Designing a minibinder against a clostridial UspA protein

One arginine stood out at this site, offering a binder both a positive charge and a long stem to rest against. It belonged to the target, a nucleotide-binding universal stress protein of the UspA family from Clostridia. All structures and binding outcomes here were computed, and none was measured.

Target sequence: MLSKLAEELLAKNQLEAVNTSIDRIILAVDGSAPAIEATKYAIGLAKRNSSEIIAIFVDPDGEDAVIPENEWELLAKKTKRVRYGLAGLKLAHKYGKAYCINVKLLLLSGNPVKQIINVAEKEGADLIITGDTGLTGIKRIALGSIAEAVVEASDVPVLVVKGRKIL

Starting binder, 71 residues: EEEEIEELLELVERILKIYRKYKKKDPKVQLRLIFNWDDDDGDRAKLTAYLTGPGGRPLAVFEYTVNFFDQ

Structure prediction before any mutation:
Amino acid sequence: MLSKLAEELLAKNQLEAVNTSIDRIILAVDGSAPAIEATKYAIGLAKRNSSEIIAIFVDPDGEDAVIPENEWELLAKKTKRVRYGLAGLKLAHKYGKAYCINVKLLLLSGNPVKQIINVAEKEGADLIITGDTGLTGIKRIALGSIAEAVVEASDVPVLVVKGRKIL
Amino acid sequence: EEEEIEELLELVERILKIYRKYKKKDPKVQLRLIFNWDDDDGDRAKLTAYLTGPGGRPLAVFEYTVNFFDQ
Repeated sequence: MLSKLAEELLAKNQLEAVNTSIDRIILAVDGSAPAIEATKYAIGLAKRNSSEIIAIFVDPDGEDAVIPENEWELLAKKTKRVRYGLAGLKLAHKYGKAYCINVKLLLLSGNPVKQIINVAEKEGADLIITGDTGLTGIKRIALGSIAEAVVEASDVPVLVVKGRKIL
Repeated sequence: EEEEIEELLELVERILKIYRKYKKKDPKVQLRLIFNWDDDDGDRAKLTAYLTGPGGRPLAVFEYTVNFFDQ
């Protein structure tokens, strides 16, 4: 059910007085197809709004931390999940470069939900964009557990991009 | 396909404007957006926006369908 007020605001040009800028987008990636699709929409929004993107991948192994850049390649060699996540980060940077979008990359460890939300709060994000499933891709009808938890816990708007079915 | 993607992005921007209007009045308002390929055939996609209050109470739901292959 749509509220009457929401319909009125949508139909009327009363949104002029509200800050419409999307200045900072958190993009959560892991190298999966849904995350790659999410990256495309994040880049599109950033291009339209001159936004900065902070692309993050969270390795669930270990304590909550920021992984220094000089350790990324070694960690990716040891762990398939990190290799896919790092590939996702590099893809976001490549797409951003093609469109002159500033994309900052973070590789984190620890609780994915907590880390995504903490970065969004610390950086003052206007929007979080994530794929709906990880590398398993088994929950095509419902949100994946990480996406569900981010949606539930976040005070910042969350866009969940579900993957396209591939026959 | 690029034109349909741009339409989707414009819609996201409009929905965020509505969210900010509500959020200014009530800081506990939350916005959740789900973009999904409808019916798994790959020629339509649906954007669903949930504007919710405290505890997930629905304040508004908006759905929009984008047709990538207009037959």

That arginine, target Arg48, formed salt bridges with Glu6 and Glu13 of the binder's first helix, which also covered target Tyr41, Leu45 and Ile22. The binder's first strand paired, backbone to backbone, with target Val158, Val160 and Lys162. Each mutant was made from and compared with the best design so far, called the parent sequence.

1. The mutant p.Glu13Leu/p.Lys23Leu/p.Lys25Ser ranked far lower and was discarded. In the parent's helix, Glu13 had engaged target Leu45, Arg48 and Asn49, Lys23 had paired with target Asp155, and Lys25 had no stable partner. Leucine could supply neither salt bridge, but the mutant could not be placed reliably, and no single mutation could be blamed.

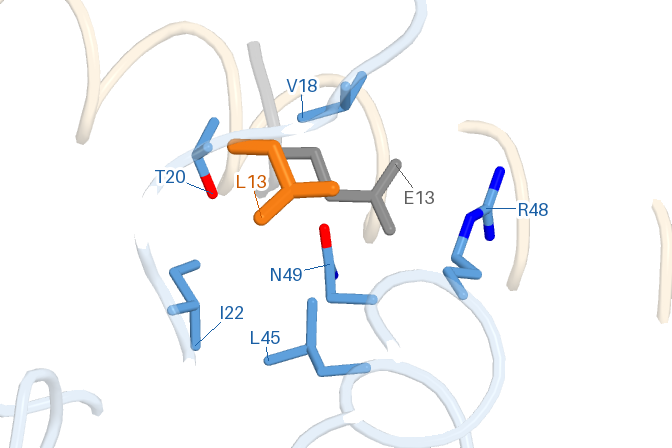
Binder p.Glu13Leu with target Leu45, Arg48 and Asn49, showing the old side chain in gray, the new in orange and target residues in blue. The close-ups each come from a single predicted structure, whose polar contacts are dashed; the text follows the consensus of the predictions, so the two can differ.

2. With p.Glu6Asp/p.Glu13Ala/p.Leu33Phe, computed binding went down sharply, and no trustworthy complex emerged. Both acidic partners of target Arg48 were altered, one shortened and one stripped of its charge, while a bulky ring replaced the strand leucine lying against target Leu159. Any of these might have contributed.

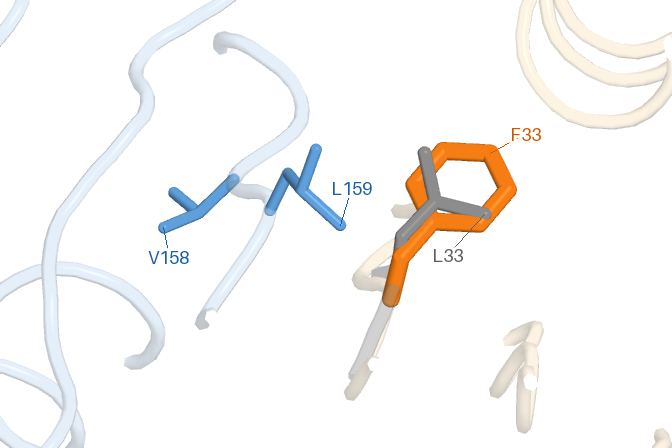
Binder p.Leu33Phe beside target Val158 and Leu159.

3. The combination p.Glu13Gln/p.Leu33Asn/p.Val61Thr was predicted to be severely damaging, and its position on the target was uncertain. Binder Val61, in the third strand, had only grazed target Met1 and Leu2. A polar asparagine plausibly suited target Leu159 poorly, although its effect could not be separated from the other two mutations.

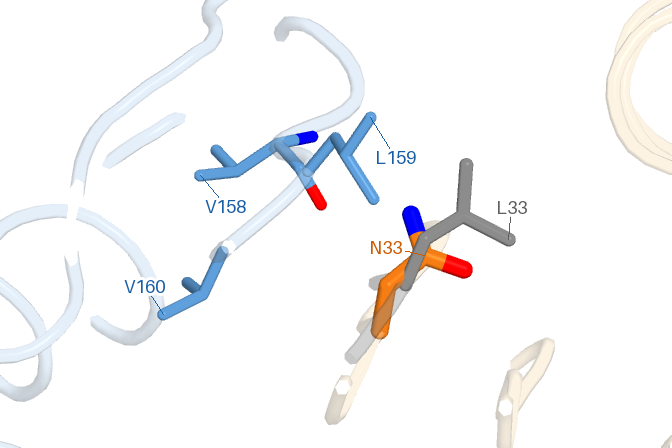
Binder p.Leu33Asn, overlaid on the parent's pose, with target Val158, Leu159 and Val160.

4. The mutation p.Ile5Phe was predicted to be tolerated, without advantage, and was not kept. The larger helix residue retained target Tyr41 and reached Lys40. Elsewhere, binder Trp37 met target Gly163, and binder Lys23 lost its salt bridge to target Asp155, suggesting that this bridge was dispensable.

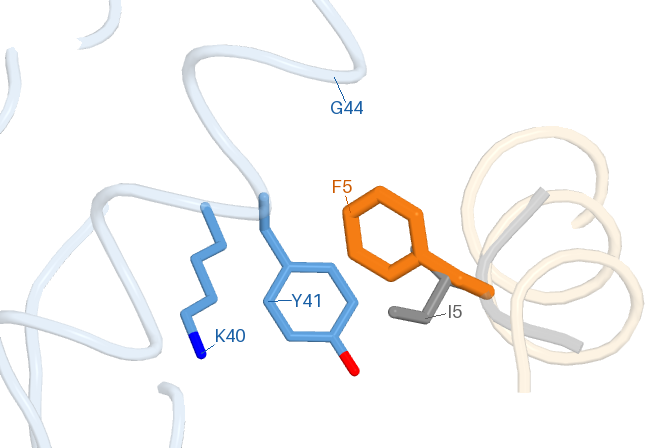
Binder p.Ile5Phe with target Lys40, Tyr41 and Gly44.

5. The mutant p.Val12Leu was predicted to bind more weakly. Valine in the helix had just brushed target Leu45, whereas leucine lay against target Leu159. Binder Leu31 lost its backbone hydrogen bond to target Val158, and binder Glu1 and Lys23 lost their salt bridges. Leucine's shape may have disturbed the neighbouring strand pairing.

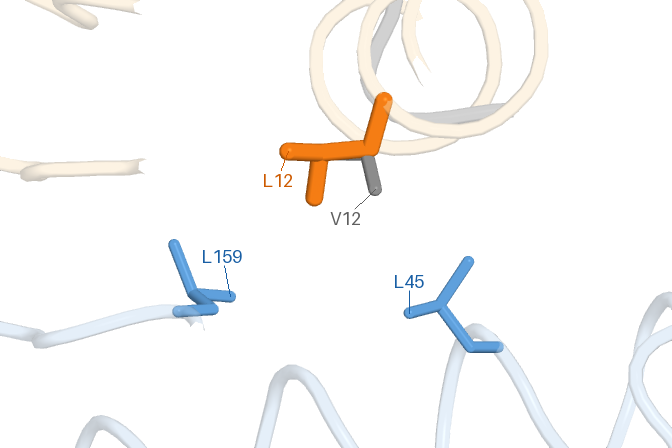
Binder p.Val12Leu with target Leu45 and Leu159.

6. Together, p.Ile18Leu/p.Tyr22Asn/p.Lys23Leu were predicted to impair binding. Late in the helix, binder Ile18 had rested on target Leu9 and Leu15, and binder Tyr22 on target Leu5. Replacing the ring with a small amide may have removed useful hydrophobic cover, but the mutations came together and gave no dependable structure.

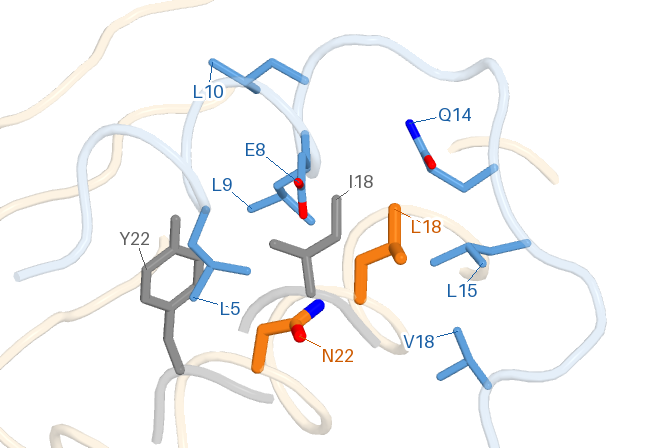
Binder p.Ile18Leu/p.Tyr22Asn near target Leu5, Leu9 and Leu15.

7. The mutant p.Glu13Pro ranked level with the parent sequence, which stayed in place. Proline touched target Ile22 and gave up glutamate's contacts with target Leu45, Arg48 and Asn49, while binder Glu10 replaced binder Leu9 against Arg48. Although proline usually strains a helix, it was accepted here, so losing Glu13 was probably not enough to explain the first three mutants.

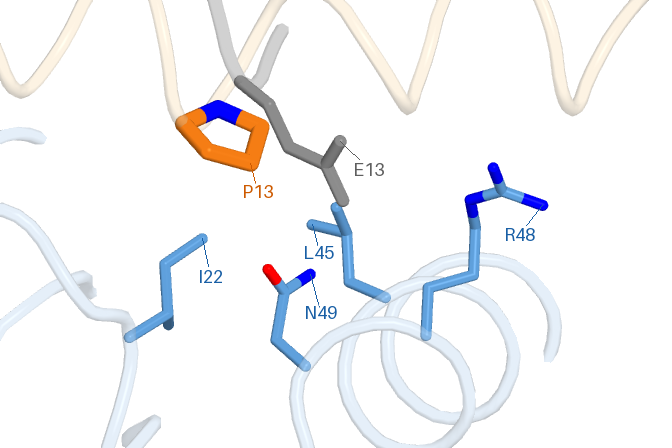
Binder p.Glu13Pro among target Ile22, Leu45, Arg48 and Asn49.

8. With p.Phe62Tyr, computed binding was about unchanged, and the mutation was dropped. Phenylalanine in the third strand had skimmed target Leu2, while tyrosine settled against target Ala6 and Leu9. More contact with the target's N-terminal segment brought no evident benefit.

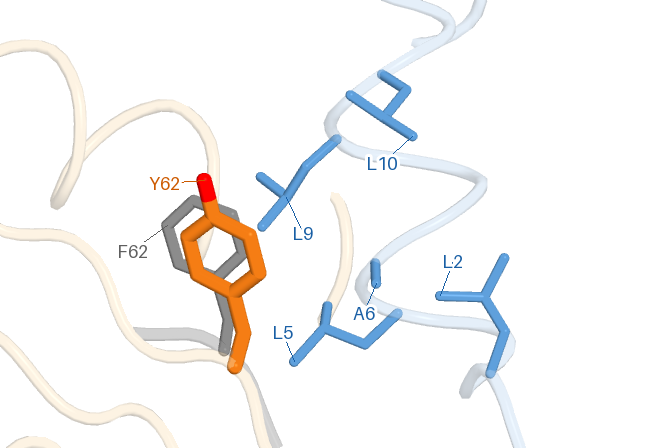
Binder p.Phe62Tyr near target Leu2, Ala6 and Leu9.

9. The single mutation p.Leu16Thr was predicted to impair binding greatly, leaving no reliable placement. This helix leucine had spanned target Ile22 and Pro157. Threonine is shorter, polar and less comfortable in helices, so it probably failed to fill that hydrophobic space.

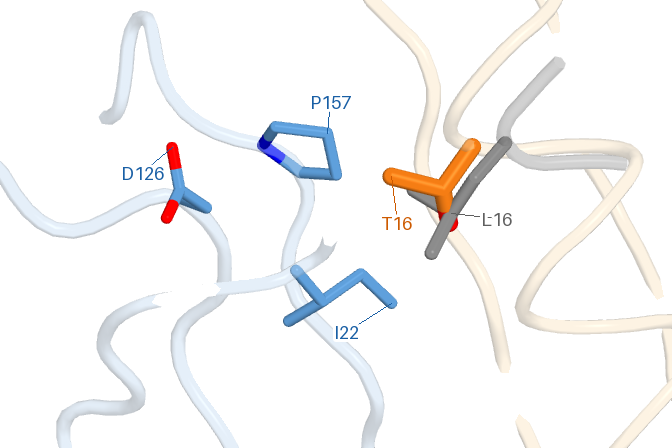
Binder p.Leu16Thr with target Ile22, Asp126 and Pro157.

10. The mutant p.Gln30Glu ranked far lower. Glutamine in the first strand had formed a hydrogen bond to the backbone of target Ser154. Glutamate's side chain cannot donate such a bond, and target Glu152 and Asp155 may have repelled it, though the modelled complex was too uncertain to show this.

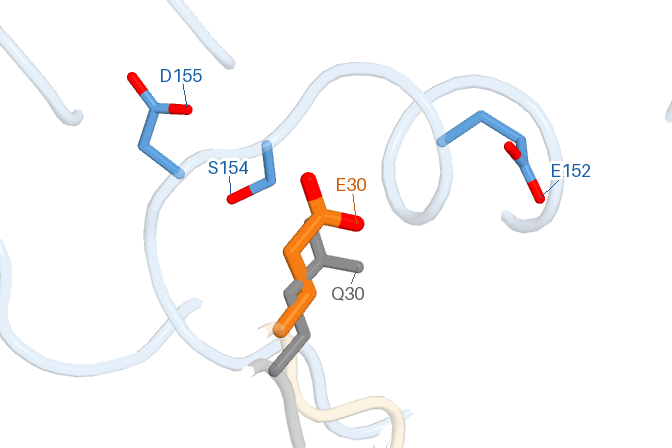
Binder p.Gln30Glu beside target Glu152, Ser154 and Asp155.

11. The mutation p.Lys17Leu was predicted to improve binding and entered the parent sequence. Lysine in the helix had leaned on target Leu15, whereas leucine took over the packing against target Thr20 from binder Arg20. Binder Arg14 also gained contact with target Leu10. This rearrangement may have seated the helix better, but no one contact clearly explained the gain.

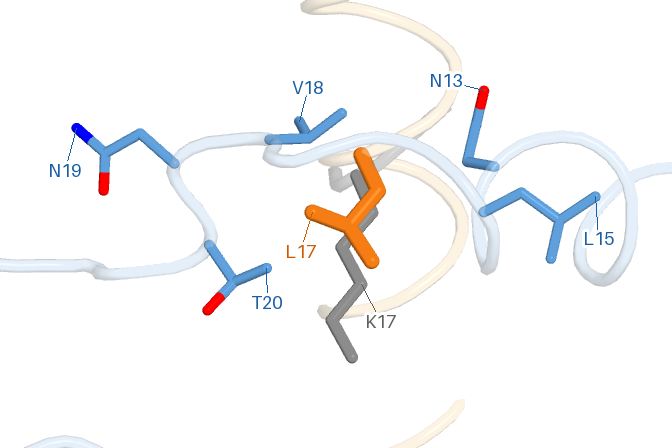
Binder p.Lys17Leu with target Leu15, Val18 and Thr20.

12. With p.Gln30Arg, computed binding went up, and the mutation was carried forward alongside Leu17. The hydrogen bond moved from the backbone of target Ser154 to that of Glu152, the binder shifted, and its Tyr22 came against target Leu5. Given the opposite result with glutamate, this acidic patch appeared to prefer a positively charged hydrogen-bond donor.

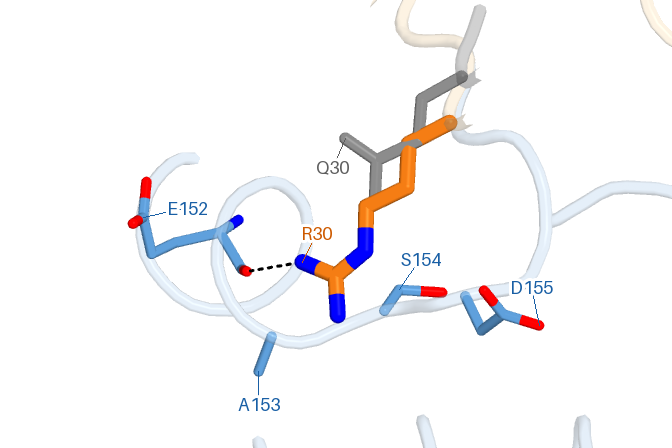
Binder p.Gln30Arg beside target Glu152, Ser154 and Asp155.

13. The mutant p.Val12Ile/p.Leu33Met/p.Phe35Leu was predicted to bind more tightly and became the parent sequence. Binder Ile12 made fuller contact with target Leu45 than valine had. In the strand, Met33 still lay on target Leu159, and Leu35 on target Tyr41 and Val161, with their backbone pairing intact. Binder Trp37 gained a hydrogen bond to the backbone of target Lys162, and binder Phe68 reached target Arg164, while binder Tyr19 and Tyr22 let go of target Asp155 and Leu5, respectively. A better hydrophobic fit seemed likely, but the credit belonged to the set.

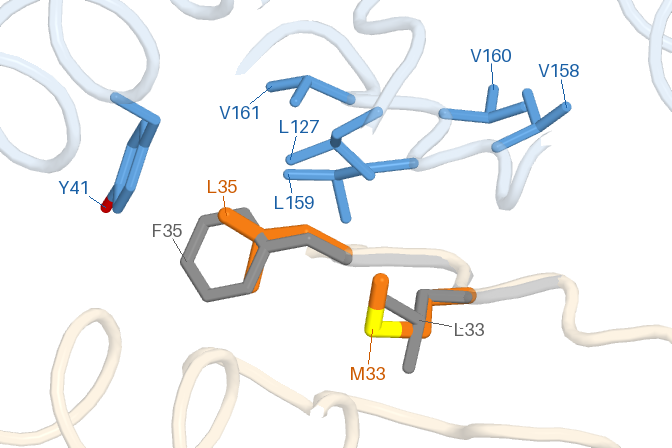
Binder p.Leu33Met/p.Phe35Leu with target Tyr41, Leu159 and Val161.

14. The mutation p.Leu17Ala was predicted to be neutral and was not adopted. Alanine touched target Leu15 instead of Thr20, and binder Ile34 picked up target Leu143. A large side chain thus seemed unnecessary here, and the earlier gain may have owed more to removing lysine than to adding leucine.

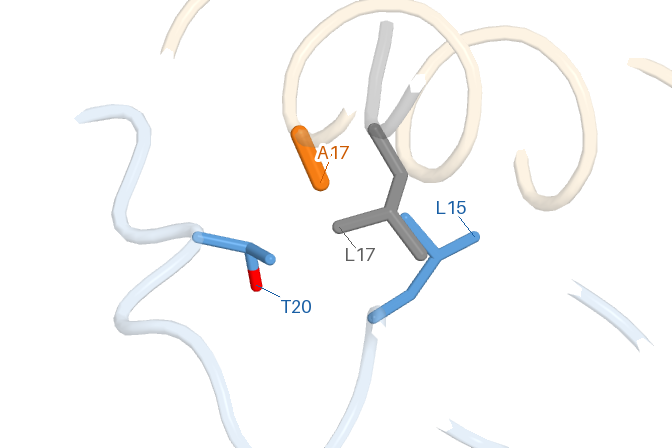
Binder p.Leu17Ala with target Leu15 and Thr20.

15. The mutant p.Leu16Ile ranked about the same, so leucine stayed. Isoleucine kept target Ile22 and exchanged Pro157 for Leu127, while binder Ile34 met target Leu143. Since isoleucine branches like threonine, threonine's large penalty more likely reflected its polarity or smaller size than its branching.

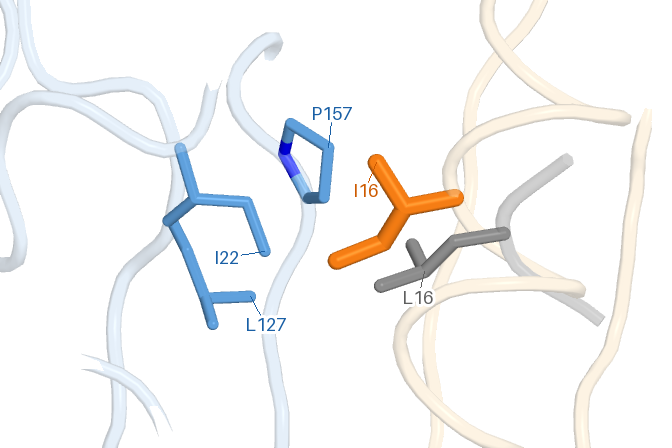
Binder p.Leu16Ile among target Ile22, Leu127 and Pro157.

16. On the updated parent sequence, p.Ile5Phe left computed binding about where it was and was not retained. The ring added target Lys40 and Gly44 to the Tyr41 contact, while binder Phe68 lost target Arg164. In both backgrounds, extra bulk here widened the contact without a predicted advantage.

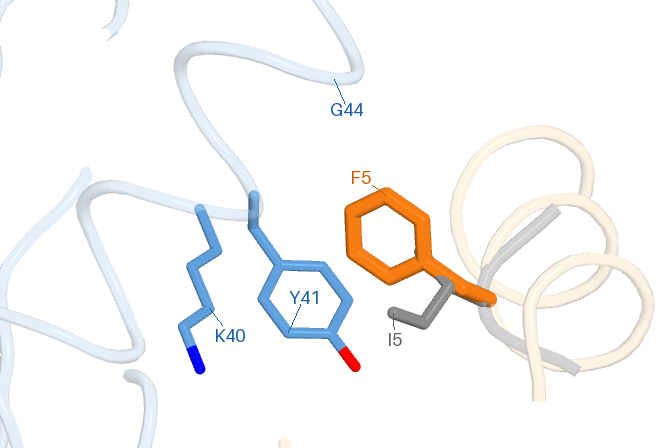
Binder p.Ile5Phe beside target Lys40, Tyr41 and Gly44.

17. The mutation p.Lys46His was predicted to be tolerated, with no gain, and the parent sequence stood. Neither side chain at this second-strand position held a lasting contact with the target, which probably explained the indifference. A new contact between binder Trp37 and target Glu37 made no apparent difference.

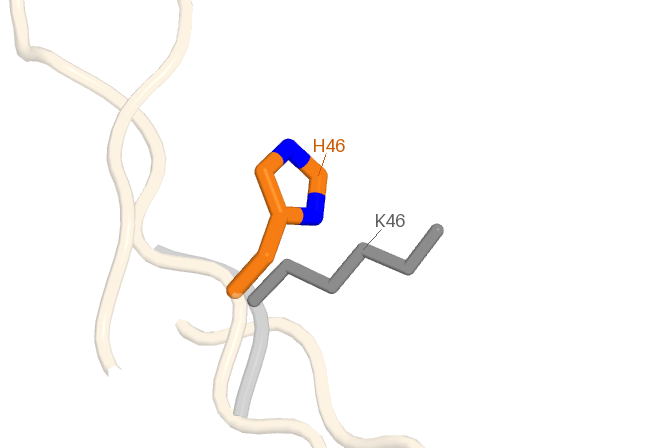
Binder p.Lys46His, with no target residue near enough to be drawn.

The best design overall was mutant 13, carrying p.Val12Ile/p.Lys17Leu/p.Gln30Arg/p.Leu33Met/p.Phe35Leu. It ranked far higher than the starting binder, and its interface was predicted with confidence.

Final binder: EEEEIEELLELIERILLIYRKYKKKDPKVRLRMILNWDDDDGDRAKLTAYLTGPGGRPLAVFEYTVNFFDQ

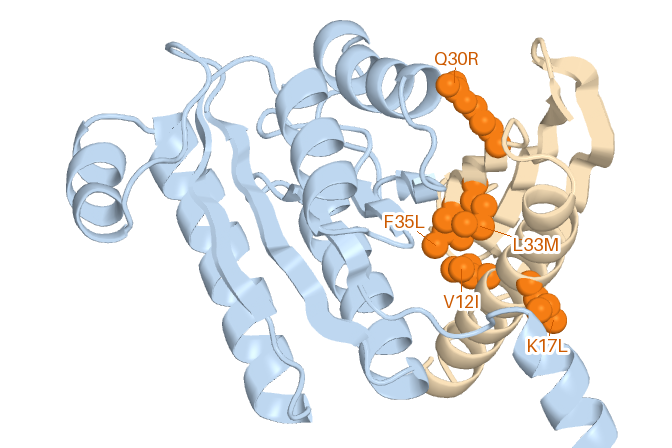
The whole final complex, with the target pale blue, the binder pale orange and side chains that differ from the start as orange spheres.

The predictions favored a binder whose strand residues 31, 33 and 35 paired with the target backbone from Val158 to Lys162, beside a helix with a hydrophobic face. Met33 and Leu35, together with Ile12, suited the surface formed by target Tyr41, Leu45, Leu159 and Val161. Binder position 16 called for a sizeable aliphatic side chain, leucine or isoleucine, against target Ile22. Position 30 did best with arginine, which in the final model bonded to the backbone of target Glu152 and formed a salt bridge with Asp155. At binder position 17, leucine or alanine was preferred to lysine. Binder Glu6 and Glu13 remained paired with target Arg48, although the Glu13 bridge was replaceable.

The predictions argued against threonine at binder position 16, glutamate at 30 and leucine at 12. With less certainty, they also disfavored phenylalanine or asparagine at 33 and leucine at 23, which were tried only in combinations. Larger side chains at binder positions 5 and 62 added contact with the target without improving computed binding.